The starting design is a 122-residue nanobody set against a bacterial DUF2795 domain-containing protein. All structures and changes in binding described here come from computer prediction, and none has been tested at the bench.

Target sequence: MPEFYPPEPESDKKYPFGTKAILSVFKETKFPITRQEILQNYGNKEVEYKTGETMKVSEIFGDTKVDKFNSPDDLVQVFHEKLSQQ

Starting nanobody: QVQLQESGGGLVQPGGSLTLSCAASGYTISNYSRGWFRQAPGKENEGVAAISHSGSIITYADSVKGRFTISRDNAKDTVYLRMNSLKPEDTAIYYCASWSWDLEDLSLYAYWGQGTQVTVSS

Backbone model:
Amino acid sequence: MPEFYPPEPESDKKYPFGTKAILSVFKETKFPITRQEILQNYGNKEVEYKTGETMKVSEIFGDTKVDKFNSPDDLVQVFHEKLSQQ
Amino acid sequence: QVQLQESGGGLVQPGGSLTLSCAASGYTISNYSRGWFRQAPGKENEGVAAISHSGSIITYADSVKGRFTISRDNAKDTVYLRMNSLKPEDTAIYYCASWSWDLEDLSLYAYWGQGTQVTVSS
């Protein structure tokens, strides 16, 4: 079942394990950034997406149809879509 | 401060259509993602659709894929949800939301509308 994790206003926010980890990788990033720049500059970085398991950034962004990322939210959305495929 | 105003809800027969609108005011939301959530009586809030600022990244709940379409008009700071082929199980209060992740503190910032009722019944 695909996961769809925007915030909820009056409850504990729920987002997939690893959401803050992916954002940490890109902490110094300036937006916009292209998929090619992500792969070139961050591709070998690893993100723990569940306890004891990692994915490389290249695995997360390598096959997405999204070519340009205008904000951190765009990174999070693609990451969440990738998780729904696992 | 930031305000989101939904409109377009109402009563419709099964198989019918509605378009919801969500206008934002009180700030420029150039980097915010927008989306729709719904809550039916006795059920938890669920995500329906989300759209990135540029419109290039769109996500739907499986239960609405092929029937609902999200879009945005950034010149009007408005997001839309076109709902076709409505079913009784689509009955809910629909909420508009706007959100952004901040990389400096790794925090999620979000704003919510008041909700608009959609009722699908014969």

Residues are numbered sequentially along each chain, not by an antibody scheme. The nanobody's CDR3 lies across a largely nonpolar patch. Its Trp101 rests against target Tyr15, Thr19, Leu23, Asp73 and Val76, with a backbone hydrogen bond to Asp73, while its Leu103 meets target Leu23, Lys27, Phe31 and Pro72. From CDR2, Ile57 and Thr59 reach target Gln77. Nanobody Trp99, Leu108, Ala110 and several framework residues cover the target's proline-rich N-terminus.

Trial 1 mutates leucine 108 and alanine 110 both to tryptophan. Predicted affinity falls sharply. Both original residues lie against target Pro7, and the variant has no reliable binding pose. Two indole rings may be too bulky here, though their effects cannot be separated.

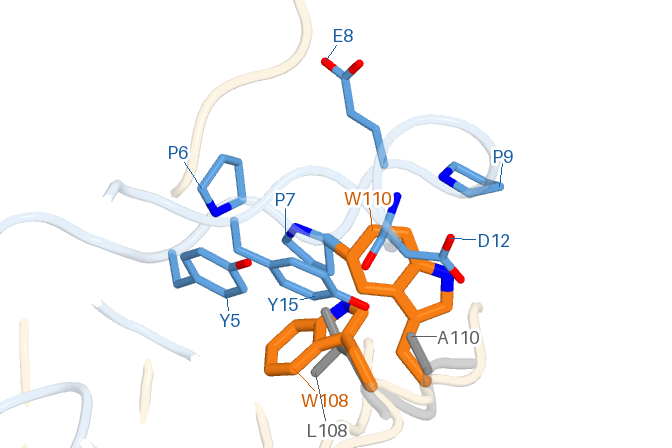
Tryptophans 108 and 110 near target Pro6, Pro7 and Tyr15, with old side chains gray, new ones orange and target residues blue. Each close-up shows one of several predicted models, with close polar atoms joined by dashes; the discussion ignores those that don't recur across predictions.

Trial 2 changes threonine 59 to aspartate and leucine 108 to tyrosine, and scores far below the starting design. Thr59 had touched target Phe4 and hydrogen-bonded to Gln77, while Leu108 touched Pro7. No convincing complex emerges, so either the new charge or the larger ring could be responsible.

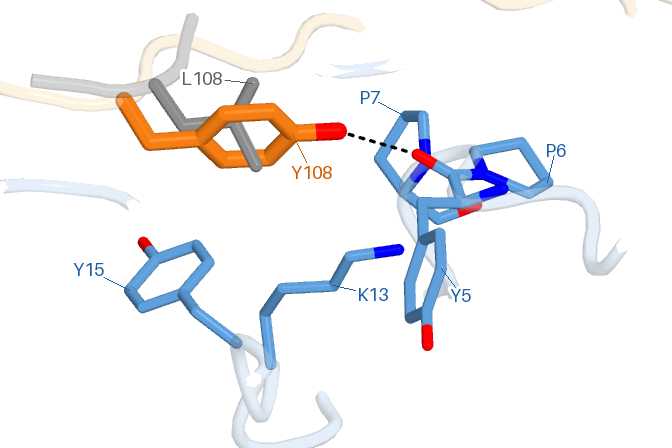
Leucine 108 to tyrosine, near target Pro6, Pro7 and Tyr15.

Trial 3 converts asparagine 31 and leucine 103 to valine. Predicted affinity drops steeply, and the placement becomes uncertain. Asn31 only skimmed the target, whereas Leu103 nestled among target Leu23, Lys27, Phe31 and Pro72. The shorter valine at 103 is the likelier cause, as it may leave that space underfilled.

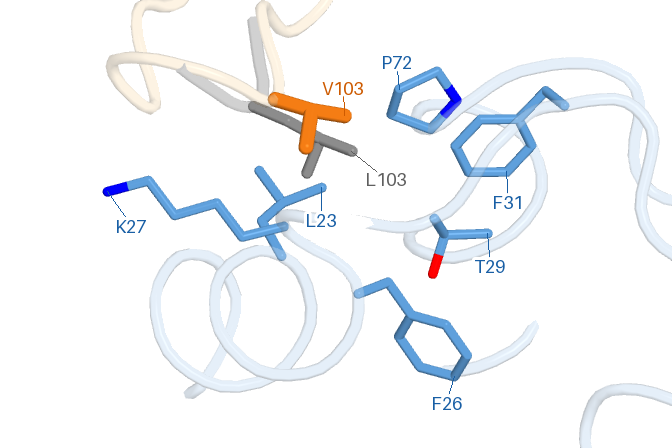
Leucine 103 to valine, beside target Leu23, Lys27, Phe31 and Pro72.

Trial 4, serine 52 to threonine with leucine 108 to arginine, scores below the starting design. Thr52 gains a hydrogen bond to target Asp74, and nanobody Ser33 gains one to Asp73. Arg108 trades target Pro7 for Tyr15. Extra hydrogen bonds do not ensure a gain, and these contacts leave the decline unexplained.

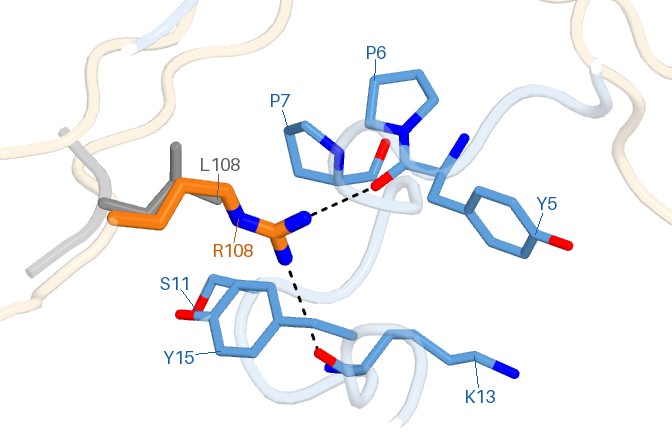
Leucine 108 to arginine, with target Pro7, Lys13 and Tyr15.

Trial 5 changes serine 56 to aspartate and serine 100 to lysine. Predicted affinity rises, and the pair enters the running best. Asp56 now brushes target Asn70, and nanobody Leu106 gains contact with target Lys20. Lys100, like the serine, only grazes target Asp73, although their opposite charges may help.

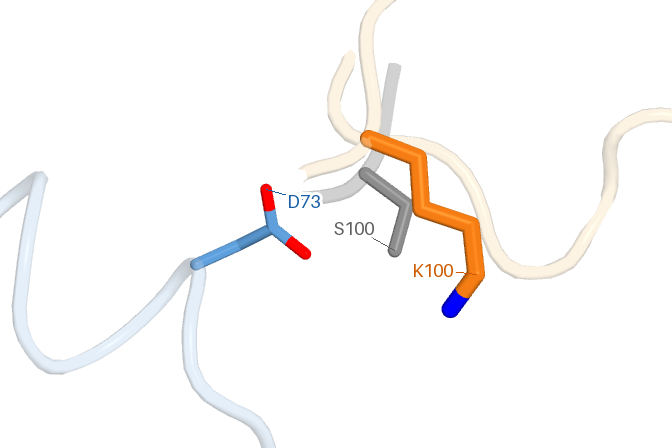
Serine 100 to lysine, beside target Asp73.

Trial 6 mutates tryptophan 99 to valine and leucine 106 to aspartate, and scores far below the running best. Trp99 had covered target Pro6. Leu106 had lain against target Lys20 and Leu23, with a backbone hydrogen bond to Lys20. The variant finds no dependable pose, plausibly because both mutations remove nonpolar surface.

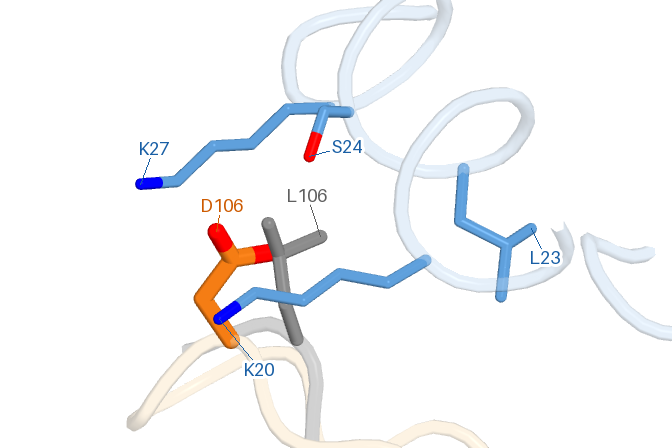
Leucine 106 to aspartate, near target Lys20, Leu23 and Lys27.

In trial 7, with leucine 103 to isoleucine and leucine 106 to glycine, predicted affinity falls. Ile103 keeps leucine's contacts and adds target Phe26. Gly106, lacking a side chain, retains only a faint touch on target Lys20 and Leu23, and nanobody Trp101 also loses Lys20. The contacts point toward the glycine, without clearing the isoleucine.

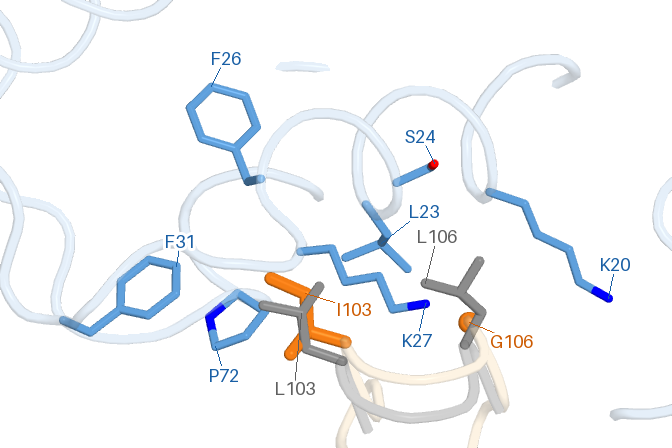
Isoleucine 103 and glycine 106, along target Lys20, Leu23, Phe26 and Phe31.

Trial 8 makes a single mutation, alanine 110 to glutamate. It scores above the running best and is carried forward. By this stage Ala110 has no consistent partner, whereas glutamate forms a salt bridge with target Lys14. Since nothing else is mutated, the gain belongs to Glu110, probably through this charge pairing.

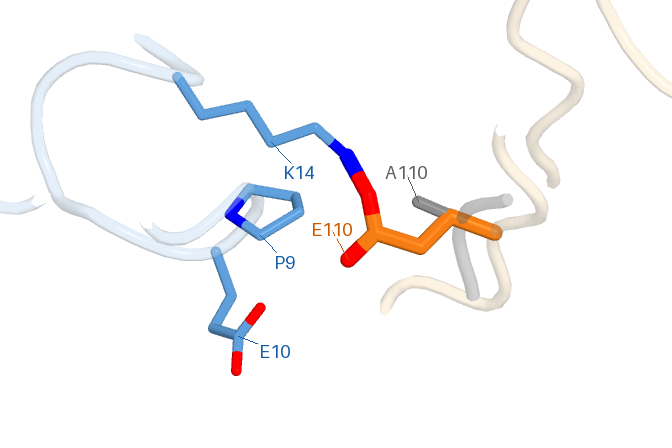
Alanine 110 to glutamate, with target Pro9, Glu10 and Lys14.

Trial 9 replaces serine 33 and serine 54 with threonine. Predicted affinity rises, and both are kept. Thr33 lightly touches target Gln77 as well as Asp73, while Thr54 stays at the fringe of Asn70. The contacts reveal little, though the branched side chains might steady their loops.

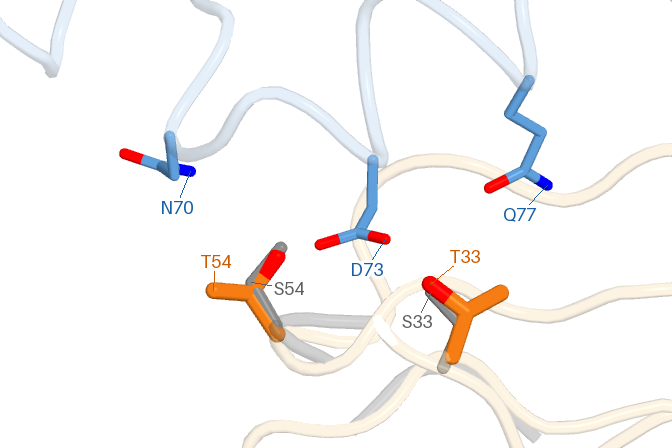
Threonines 33 and 54, near target Asn70, Asp73 and Gln77.

Trial 10 combines lysine 100 to serine, glutamate 104 to aspartate and glutamate 110 to alanine. Predicted affinity falls a long way. In the running best, Lys100 now forms a salt bridge with target Asp73, and both this and the Glu110 bridge to Lys14 disappear. Position 104 loses its light touch on target Lys27, and CDR2 loses its hydrogen bonds to Gln77. New bonds from nanobody Thr33 and Trp99 to Asp73 evidently do not compensate.

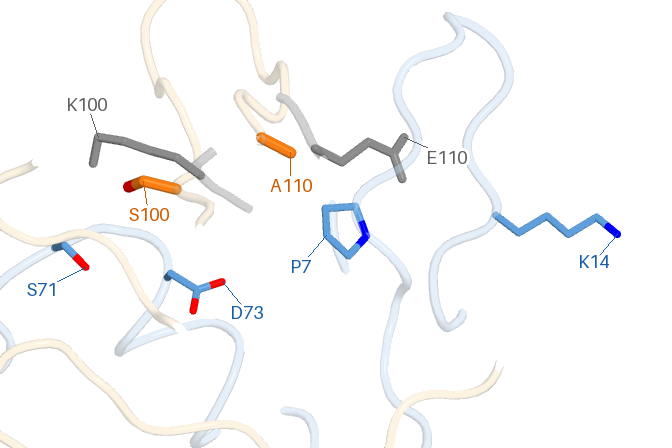
Glutamate 110 to alanine and lysine 100 to serine, with target Pro7, Lys14 and Asp73.

Trial 11, serine 52 to alanine with glutamate 110 to aspartate, scores below the running best. Ala52 skims target Asp74 and Gln77 just as serine did. Asp110 keeps the negative charge but settles against target Pro7, losing the Lys14 bridge. Being one methylene shorter, it probably lacks the reach.

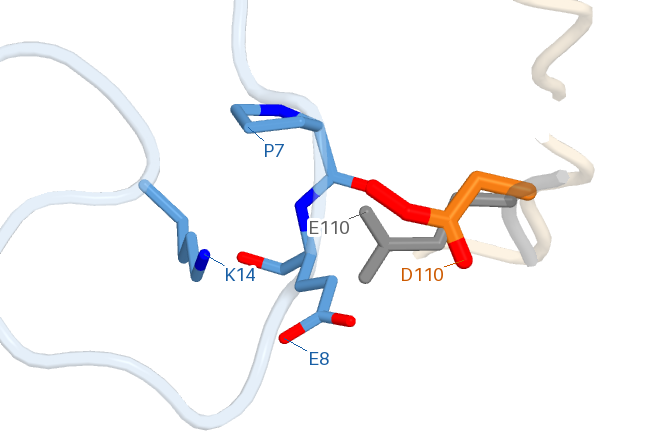
Glutamate 110 to aspartate, near target Pro7, Glu8 and Lys14.

Trial 12 mutates threonine 59 to valine and leucine 103 to lysine. Predicted affinity drops sharply, and no trustworthy pose remains. Thr59 had rested on target Gln77 and Glu81, and valine lacks the hydroxyl for hydrogen bonding to Gln77. Lysine brings a charge to leucine's nonpolar site beside target Leu23, Phe26 and Pro72. Either could be costly.

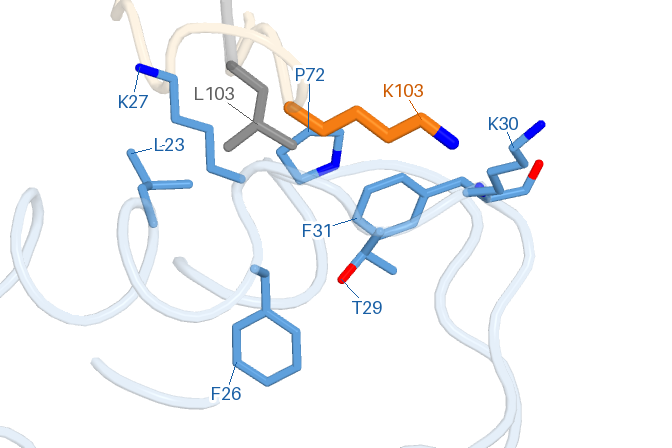
Leucine 103 to lysine, overlaid on the earlier design's pose, with target Leu23, Phe26, Lys27 and Pro72.

Trial 13 changes threonine 59 to leucine and leucine 103 to phenylalanine, and scores far below the running best. The complex is again poorly defined. Leucine cannot offer target Gln77 a side-chain hydrogen bond, and a rigid ring may fit badly between target Leu23 and Pro72.

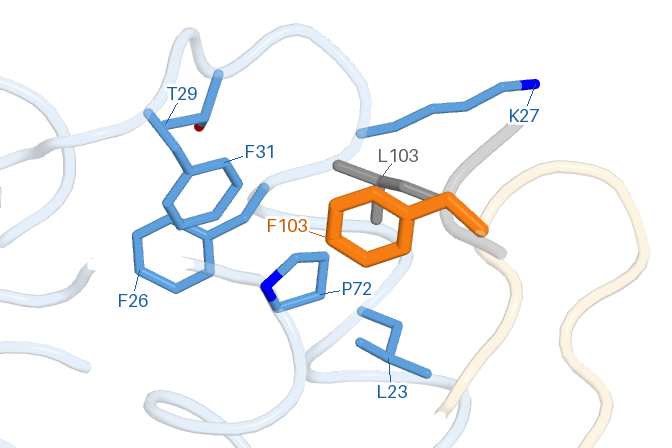
Leucine 103 to phenylalanine, among target Leu23, Phe26, Phe31 and Pro72.

With serine 52 to asparagine and leucine 103 to tryptophan in trial 14, predicted affinity falls steeply. Yet Asn52 hydrogen-bonds to target Asp74, and Trp103 keeps leucine's partners while adding Phe31 and a hydrogen bond to the Lys27 backbone. Nanobody Glu44 also pairs with target Lys13. These added contacts do not account for the loss.

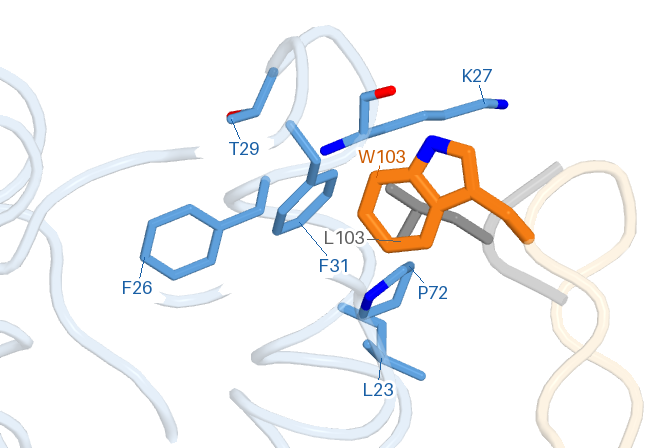
Leucine 103 to tryptophan, with target Leu23, Lys27, Phe31 and Pro72.

Trial 15 combines arginine 34 to methionine, aspartate 105 to threonine and tyrosine 109 to threonine. It scores above the running best and replaces it. None of these positions has a lasting target contact before or after. The pose shifts, however, and nanobody His53 comes to rest on target Asn70, suggesting an indirect effect through loop shape or orientation.

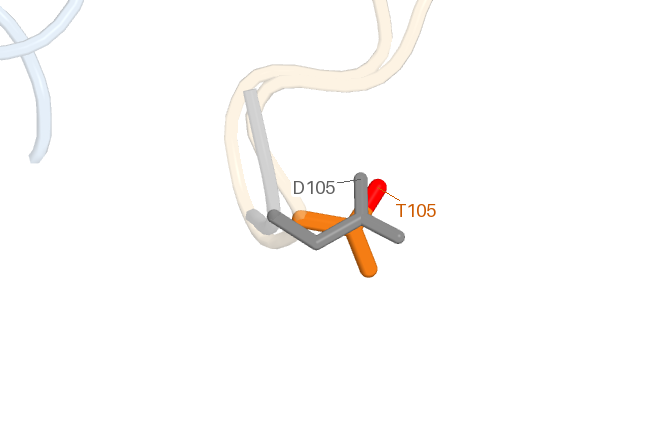
Aspartate 105 to threonine, with no target residue near enough to draw.

Trial 16 mutates histidine 53 to tyrosine, tryptophan 101 to aspartate and leucine 106 to tryptophan. Predicted affinity falls heavily, and no credible pose is found. His53 had contacted target Asn70, and Leu106 target Leu23. The chief suspect is Asp101, which removes the ring spanning target Tyr15 to Val76 and sets a negative charge beside Asp73.

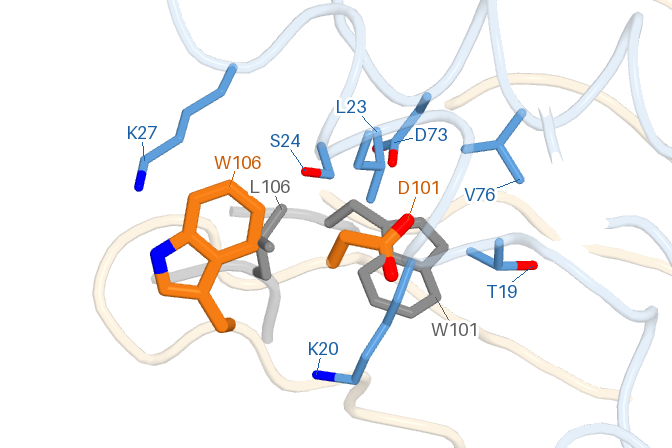
Aspartate 101 and tryptophan 106, near target Thr19, Leu23, Asp73 and Val76.

The best design overall comes from trial 15. It carries Thr33, Met34, Thr54, Asp56, Lys100, Thr105, Thr109 and Glu110, and scores far above the start, with a confidently predicted interface.

Final nanobody: QVQLQESGGGLVQPGGSLTLSCAASGYTISNYTMGWFRQAPGKENEGVAAISHTGDIITYADSVKGRFTISRDNAKDTVYLRMNSLKPEDTAIYYCASWKWDLETLSLTEYWGQGTQVTVSS

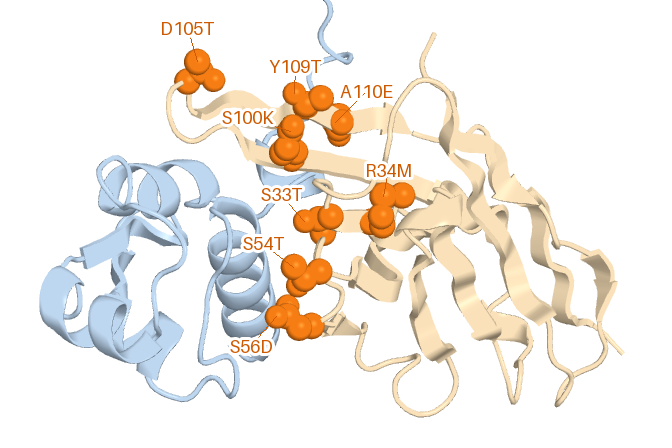
The final complex, with the target pale blue, the nanobody pale orange and side chains that differ from the start as orange spheres.

For this target, the predictions favor a nonpolar CDR3 core on the helical surface around Leu23 and Val76: a large aromatic at nanobody position 101, leucine at 103 against target Phe26, Phe31 and Pro72, and leucine at 106. Leu108 adds contact with target Tyr15. In CDR2, they favor keeping Ile57 and a small hydroxyl-bearing residue at 59, which hold target Gln77 together with the backbone of Ala50. At the rim, they favor glutamate at 110, long enough to reach target Lys14, and possibly lysine at 100 near target Asp73.

They count against placing charges in the core, resizing Leu103, stripping the side chain from 106, or putting aromatic bulk at 108 and 110. Those mutations were all made in combination, so each warning is an inference, and only the predicted benefit of Glu110 is shown in isolation.